Researcher: The target is a HEAT repeat domain-containing protein from Bacillales.

Target sequence: MCSQSNFIIRGFNIFRELDNLLSADTTVDSWYDDGCLIASEIISDFSLNDWEELSNQVLNKPIEWQRKIAYCLDNECNEYELNILIDLLNTNDNELFEICIDTLRSFPIEEGKKLILKHPQILERVNHEVATTTNSPVKVVLQDFLSKMTSN

Starting minibinder: SLEGYLEAYKEAENAPPKDRKQALNQIRFKSRRYVAKSGDPEKEKLFIELRDKLREAKEKLGSEEFPEKHREALRVVIEIVQ

Predicted starting complex, target first:
């Protein structure tokens, strides 16, 4: 009896709109100038089901898709966004790791700090990258993050 | 450039709530990119202040208070570009 409603719901799936946007070919500048804004507007309309769908699928998406969404996951600074960023930090892609750290700087210190400190490998990796990176703007971002995690 | 988008964002003050929201998001993303590329730790502190001002403005999108909250955020952007 409810099978038709499932097909209709899929036609209005806000997550599918986000997935289509993130899957499209874009330049880096086009993404930061326009794509992020569109993504933020889509995310603003997310239902609980859309957040659960994103959470369940994000780690299975291509690296470029993940880099795009990671830049946008400070829209409301909610628990879904925070948990997805923590999951993405397990990546072996340094660019994605750096984007996630940059995005996490927007979150309230107390809530983000508690969760991040449960995963000590995050700070260990940030410390390692600060010591080894030759990218000065990235180094400043990483150092600011460390400062927030180690201060009162 | 960040200076160029300051001119564009002043017009949002009198716009409908949807356009006001879009302007706040534009400020957030462009300022984050500008600050991150600057390599300047003092600008990183200013960005956190800006993030807070943008959140306060977002709470007032449909109200008479929005212009004041919006201008408070823009003042931080001006400080960032100096």
């Amino acid at each position: 009896m409810c099978s038709q409603s499932n097909f209709i719901i899929r036609g209005f799936n806000i997550f599918r709109e986000l997935d289509n946007l993130l899957s499209a070919d874009t330049t880096v500048d086009s993404w930061y100038d326009d794509g992020c804004l569109i993504a933020s507007e889509i995310i603003s309309d997310f239902s609980l089901n859309d957040w659960e769908e994103l959470s369940n699928q994000v780690l299975n998406k291509p690296i470029e898709w993940q880099r795009k969404i990671a830049y946008c996951l400070d829209n409301e600074c909610n628990e879904y966004e925070l948990n997805i960023l923590i999951d993405l930090l397990n990546t072996n892609d340094n660019e994605l790791f750096e984007i996630c750290i940059d995005t996490l700087r927007s979150f309230p210190i107390e809530e983000g700090k508690k969760l991040i400190l449960k995963h000590p490998q995050i700070l260990e990796r940030v410390n390692h990258e600060v010591a080894t990176t030759t990218n000065s703007p990235v180094k400043v971002v990483l150092q600011d993050f460390l400062s927030k995690m180690t201060s009162n | 450039s960040l200076e160029g988008y300051l001119e564009a964002y002043k017009e949002a003050e009198n716009a409908p709530p949807k356009d006001r929201k879009q302007a706040l998001n534009q400020i957030r993303f462009k300022s984050r990119r500008y600050v991150a590329k600057s390599g300047d730790p003092e600008k990183e502190k200013l960005f956190i202040e800006l993030r807070d001002k943008l959140r306060e403005a977002k709470e007032k999108l449909g109200s008479e208070e929005f212009p004041e909250k919006h201008r408070e955020a823009l003042r931080v952007v001006i400080e960032i570009v100096q």

Modeller: All structures and binding changes here are computational predictions, not experimental observations.

Researcher: What does R28F do in the binder's second helix?

Modeller: Predicted affinity falls sharply. R28 forms a salt bridge with target D74, and with phenylalanine there is no reliable binding pose. That acidic spot probably needs a positive partner, which an aromatic ring cannot supply.

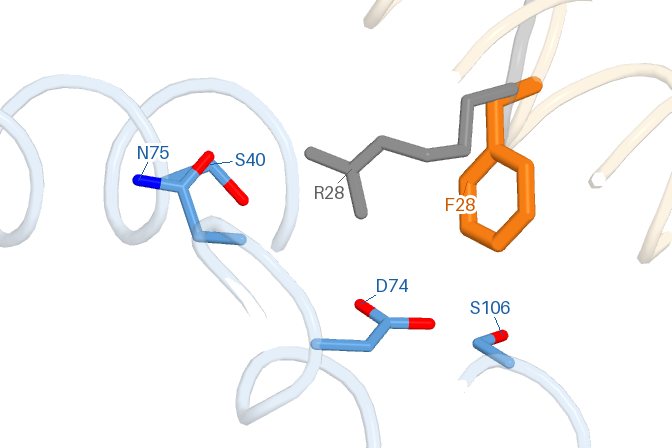
R28F near target D74 and N75, with the old side chain gray, the new one orange and target residues blue. Each close-up shows one of several predicted models, with close polar atoms joined by dashes; the text counts only contacts that most of the models share.

Researcher: And next door, F29W?

Modeller: It is expected to hurt. F29 rests against target C36, L37 and Y71. Tryptophan keeps those contacts, reaches target C72 and hydrogen-bonds to S40, while binder E44 ends up near the similarly charged target D102. The larger ring may fit this hydrophobic patch less comfortably, despite touching more of it.

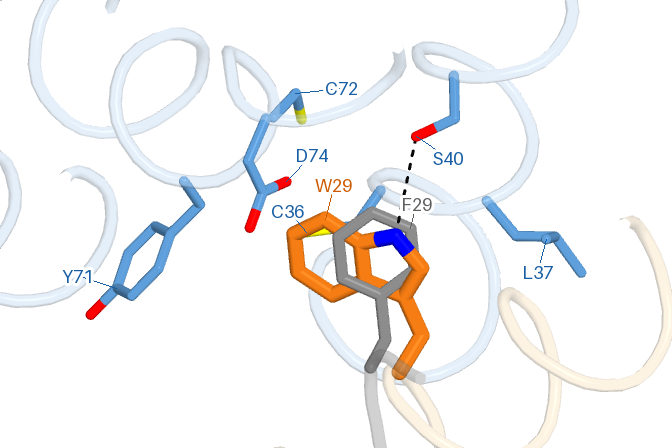
F29W among target C36, L37, S40, Y71 and C72.

Researcher: What about Q26A, on the same helix?

Modeller: Predicted affinity rises, making this the best design so far. Alanine lies against target L37 as glutamine did, and binder E44 gains contact with target V141, though it also nears D102. Perhaps a small, helix-favoring residue covers L37 without the cost of immobilizing a long polar chain.

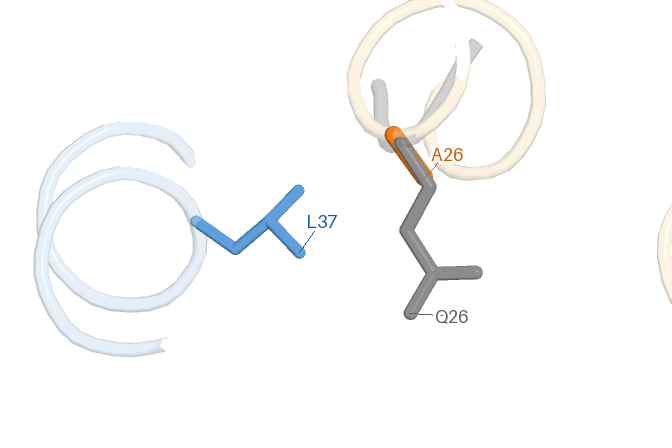
Q26A beside target L37.

Researcher: With A26 carried forward, how does R32K fare?

Modeller: It is expected to be a weaker binder. Lysine preserves this second-helix salt bridge to target D102 and touches Y71, but binder K21, P41 and E44 lose their respective contacts with target S44, S136 and V141. Keeping the charge is apparently not enough.

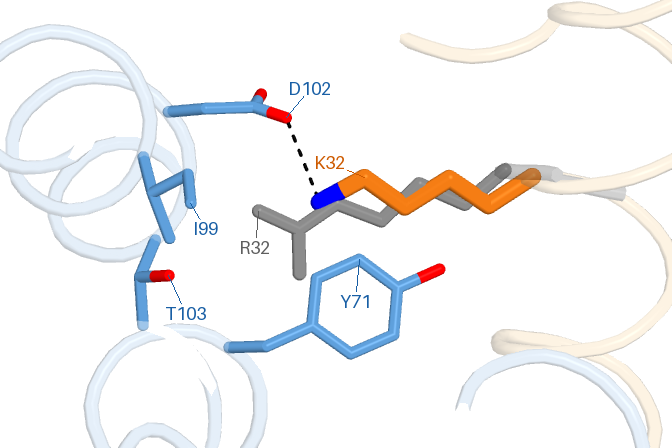
R32K near target Y71 and D102.

Researcher: What happens with F29D?

Modeller: The predicted effect is strongly negative. Phenylalanine covers target C36, L37, Y71 and now C72, whereas the aspartate variant cannot be placed with confidence. Burying a charge there is probably costly.

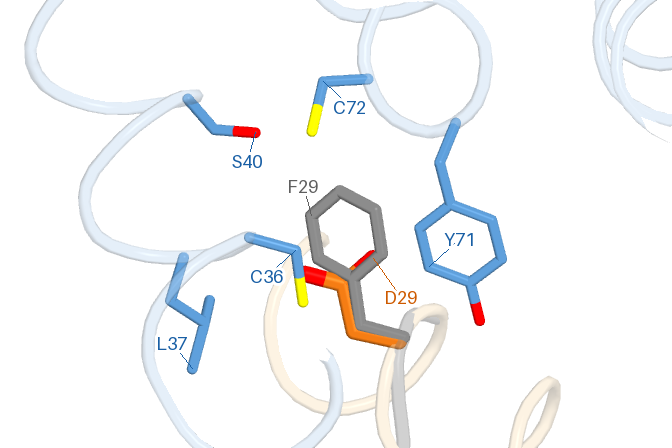
F29D overlaid on the earlier pose, near target C36, L37, Y71 and C72.

Researcher: And K30Y, one position along?

Modeller: Predicted affinity is much lower. K30 hydrogen-bonds to the backbone of target D33, but tyrosine finds no lasting partner. The binder shifts, losing the links from its K21, N25 and P41 to target E76, N75 and S136. The lysine may help set its orientation.

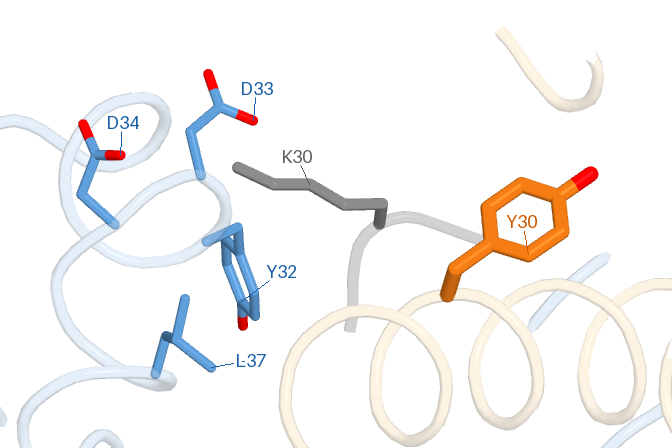
K30Y near target Y32, D33 and D34.

Researcher: What does E44D do in the third helix?

Modeller: It is expected to hurt badly. E44, though close to target D102, forms a salt bridge with target R105 and lies against V140 and V141. Aspartate gives no dependable pose, possibly because it is a carbon shorter and cannot reach as far.

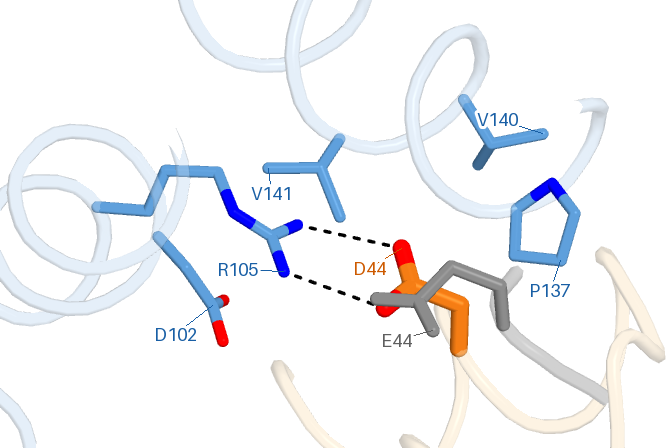
E44D near target D102, R105, V140 and V141.

Researcher: Suppose K21N, N25E, R28D and K58L come together?

Modeller: Predicted affinity falls steeply. Beforehand, binder K21 bonds to target S44 and E76, binder N25 and K58 to target N75, and binder R28 to target D74. Afterwards, no convincing complex emerges. Removing positive charges and adding negative ones opposite an acidic loop plausibly causes repulsion, but no single substitution can be blamed.

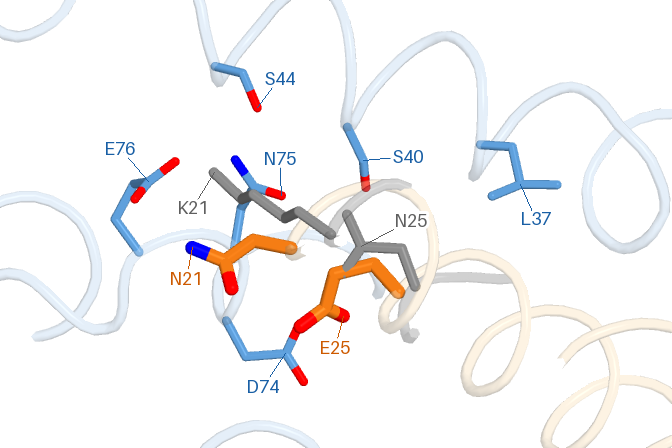
K21N and N25E overlaid on the earlier pose, near target S44, D74, N75 and E76.

Researcher: How about N25Y alone?

Modeller: It is expected to be a far weaker binder. Asparagine hydrogen-bonds from the second helix to target N75. Tyrosine does too, and also touches target S40 and N75 and bonds to the backbone of D74 and N75. These richer contacts do not explain the result.

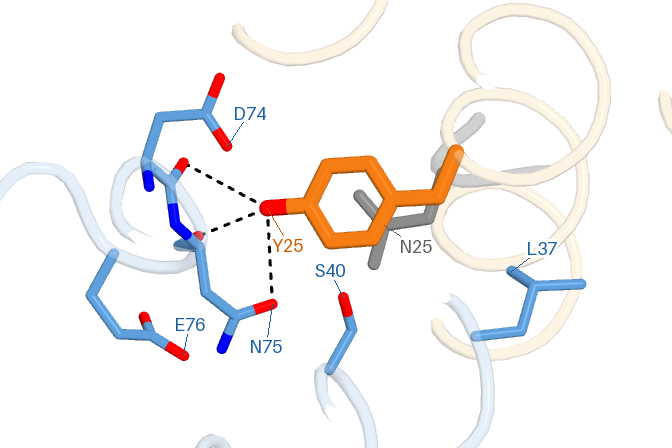
N25Y near target S40, D74 and N75.

Researcher: And K45A, in the third helix?

Modeller: Predicted affinity is far lower. K45 only grazes target V140, yet the alanine variant has no trustworthy pose. So faint a contact leaves the loss unexplained.

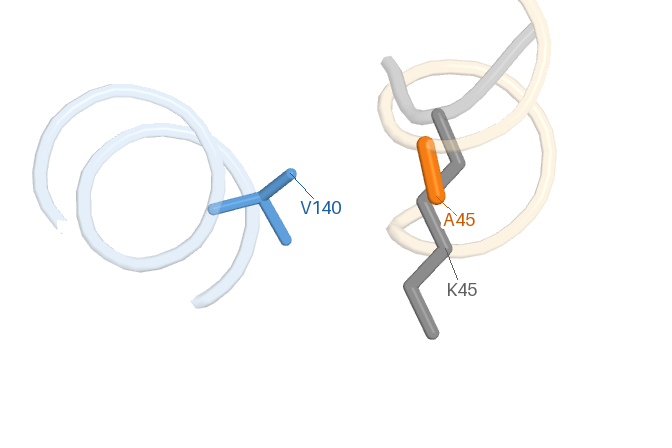
K45A overlaid on the earlier pose, beside target V140.

Researcher: What of a trial combining F29M, R32D, P41A and R51K?

Modeller: The predicted effect is heavily negative, and the binder's placement becomes uncertain. F29 covered the hydrophobic patch and R32 paired with target D102. On the third helix, P41 touched target S136 and P137, while R51 bonded to target D74, D102 and S106. Aspartate facing target D102 may be repelled, but its share cannot be separated.

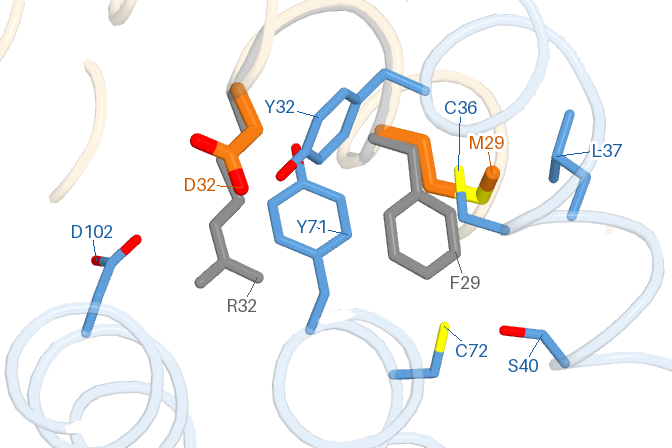
F29M and R32D overlaid on the earlier pose, near target L37, Y71 and D102.

Researcher: What does P16S do, in a binder loop?

Modeller: It is expected to help, and joins A26 in the best design so far. Neither proline nor serine holds a target contact, although binder R28 now also rests against target D74. The benefit may be indirect, through a more flexible loop.

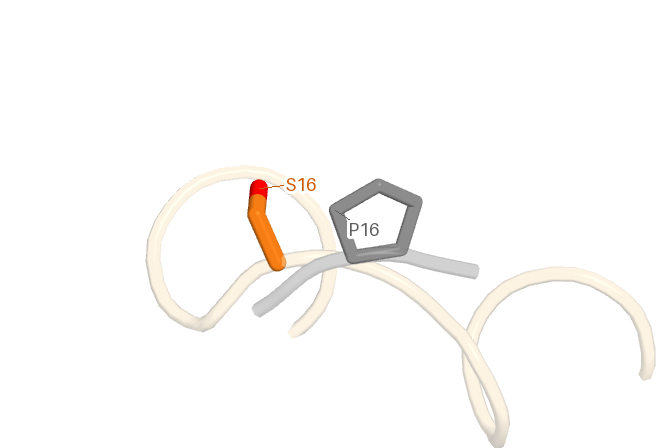
P16S, with no target residue close enough to draw.

Researcher: From there, what about A26Y?

Modeller: Predicted affinity falls a long way. Alanine sits against target L37, which tyrosine merely brushes. Binder K21 loses its bond to target S44, and binder R51 and R55 lose contacts with target R105. Alongside Q26A, this suggests that small size suits the position.

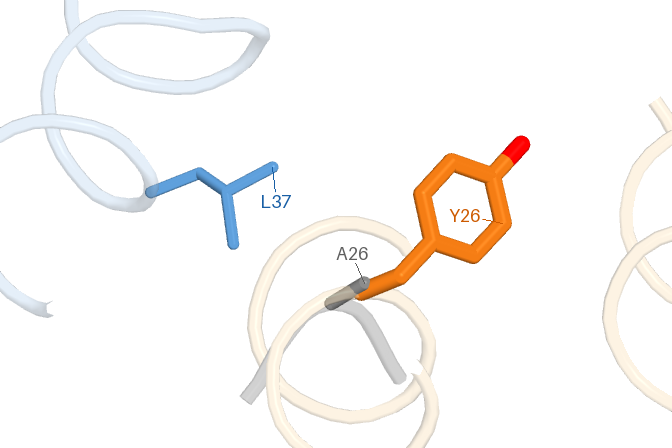
A26Y beside target L37.

Researcher: And L61I, in the loop after the third helix?

Modeller: Predicted affinity is lower. Neither side chain consistently touches the target, and binder Q22 gains a hydrogen bond to target E41, so the contacts offer no explanation.

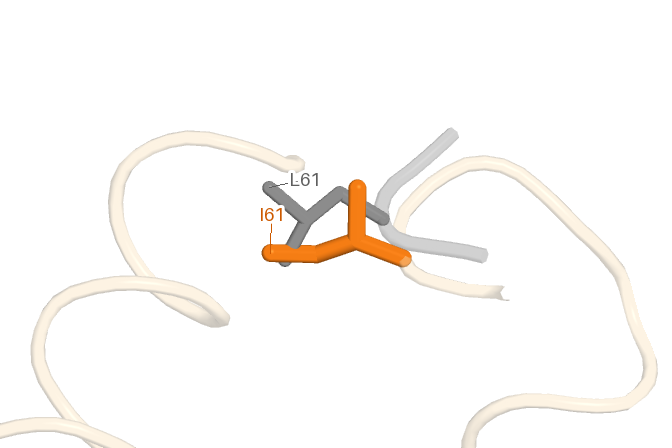
L61I, with no target residue within drawing range.

Researcher: How do G4Y, F47Y, I48V and E64S fare together?

Modeller: Predicted affinity is higher, and all are carried forward. Binder positions 4, in the first helix, and 64, in a loop, have no stable target contact before or after. In the third helix, Y47 gives up phenylalanine's faint contact with target D102 and R105, while V48 keeps target D144 but loses R105.

Elsewhere, binder Q22 switches its hydrogen bond from target L37's backbone to S44, and binder K30 and R33 gain bonds to target D33. Binder A26 and R28 stop packing against target L37 and D74. The new polar contacts may outweigh the losses, but no substitution can be credited individually.

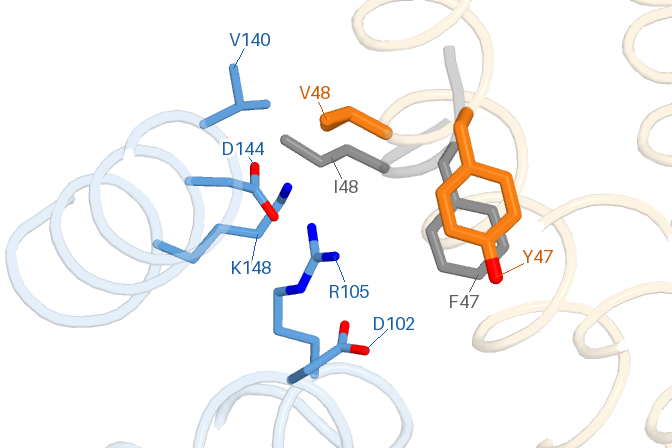
I48V and F47Y near target D102, R105 and D144.

Researcher: On that design, what about N25Y, K30I, V48W and R55Y?

Modeller: They are expected to hurt greatly, leaving no credible pose. The original residues contacted target N75, D33, D144 and the stretch from R105 to I109, respectively. Bulky replacements may disrupt the hydrogen bonding. N25Y was already unfavorable alone, but the others could contribute.

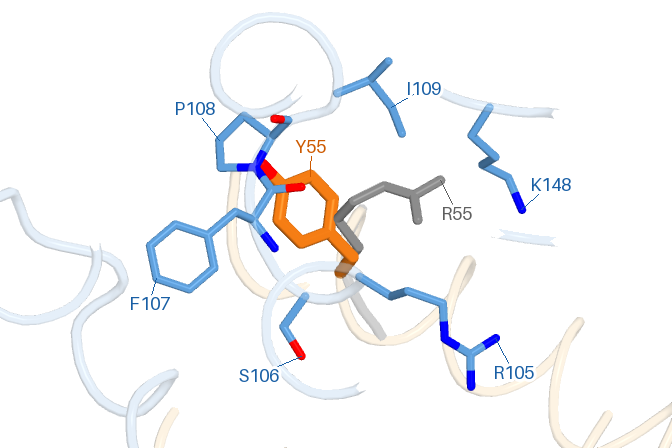
R55Y overlaid on the earlier pose, near target R105, S106, F107 and I109.

Researcher: And V48R by itself?

Modeller: The predicted effect is negative. Valine leans on target D144, but arginine, despite its complementary charge, finds no steady partner. The binder moves, separating its K18 from target D45 and its K21 from target S44 and N75. A compact side chain seems to fit better.

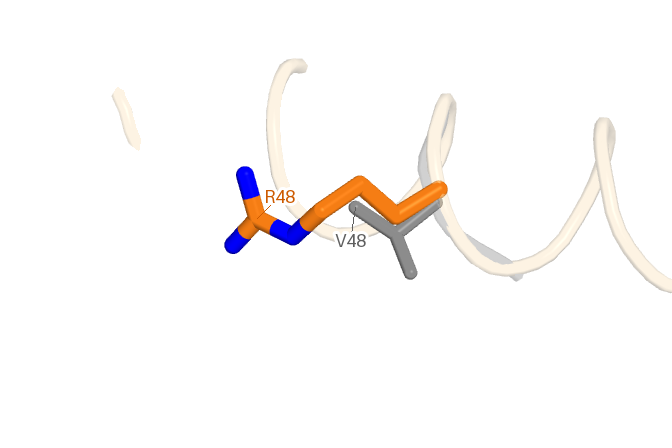
V48R with the old binder laid onto the new pose and no target residue near enough to draw.

Researcher: What does Q22A do in the second helix?

Modeller: Predicted affinity falls sharply. The hydrogen bond to target S44 disappears, as do salt bridges from binder K18 and R33 to target D45 and D33. New bonds from binder K30 and K58 to target D33 and N75 apparently cannot compensate.

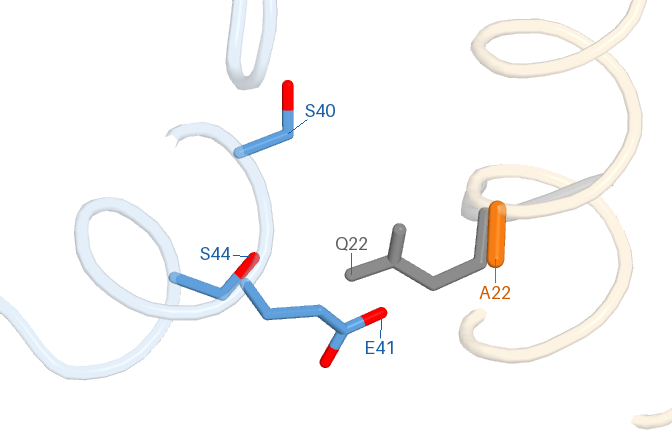
Q22A near target S40, E41 and S44.

Researcher: And K18L, R32L, R51P and R55K together?

Modeller: That variant is expected to be a much weaker binder, with no well-defined pose. K18 paired with target D45, R32 skimmed target Y71, and R51 and R55 held the target region from D102 to I109. Lost positive charge and a proline within the third helix are plausible causes, though neither is isolated.

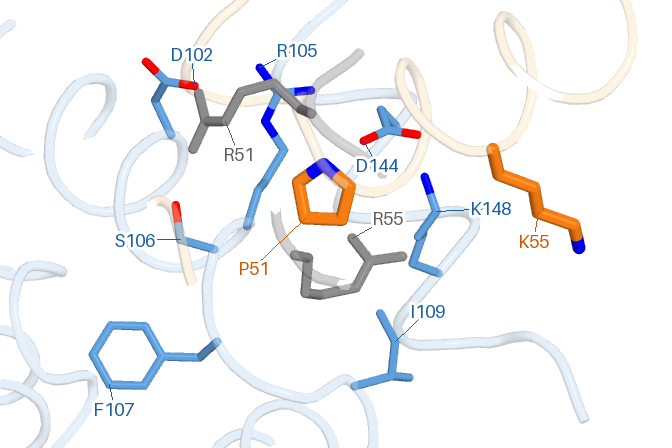
R55K and R51P overlaid on the earlier pose, near target D102, R105 and S106.

Researcher: Which design is best overall?

Modeller: The one carrying G4Y, P16S, Q26A, F47Y, I48V and E64S. Its predicted affinity is far higher than the starting design's, and its interface is modelled with confidence.

Its sequence: SLEYYLEAYKEAENASPKDRKQALNAIRFKSRRYVAKSGDPEKEKLYVELRDKLREAKEKLGSSEFPEKHREALRVVIEIVQ

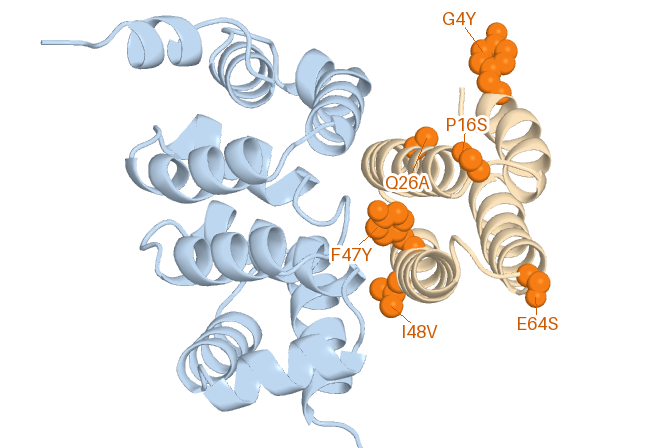
The whole final complex, with the target pale blue, the binder pale orange and side chains that differ from the start as orange spheres.

Researcher: So what does this target want from a binder?

Modeller: The predictions favor a hydrophobic anchor surrounded by positive and polar groups. On the binder's second helix, F29 covers target C36, L37 and Y71, and position 26 does best small. Binder K18, K21, R28 and R33 meet target D45, E76, D74 and the D29/D33 pair, respectively. Binder Q22, N25 and K30 hydrogen-bond to target S44, N75 and D33, and arginine is preferred to lysine at binder position 32.

On the third helix, they favor glutamate at 44, lysine at 45 and a compact residue at 48. Binder R51 and R55 engage the target around D102 and S106, although they were only changed in combinations.

The predictions argue against acids facing the target's acidic patches, aspartate or tryptophan at binder position 29, and aromatic rings at 25, 26, 28 or 30. Neither a conservative swap nor extra contacts guarantees higher predicted affinity.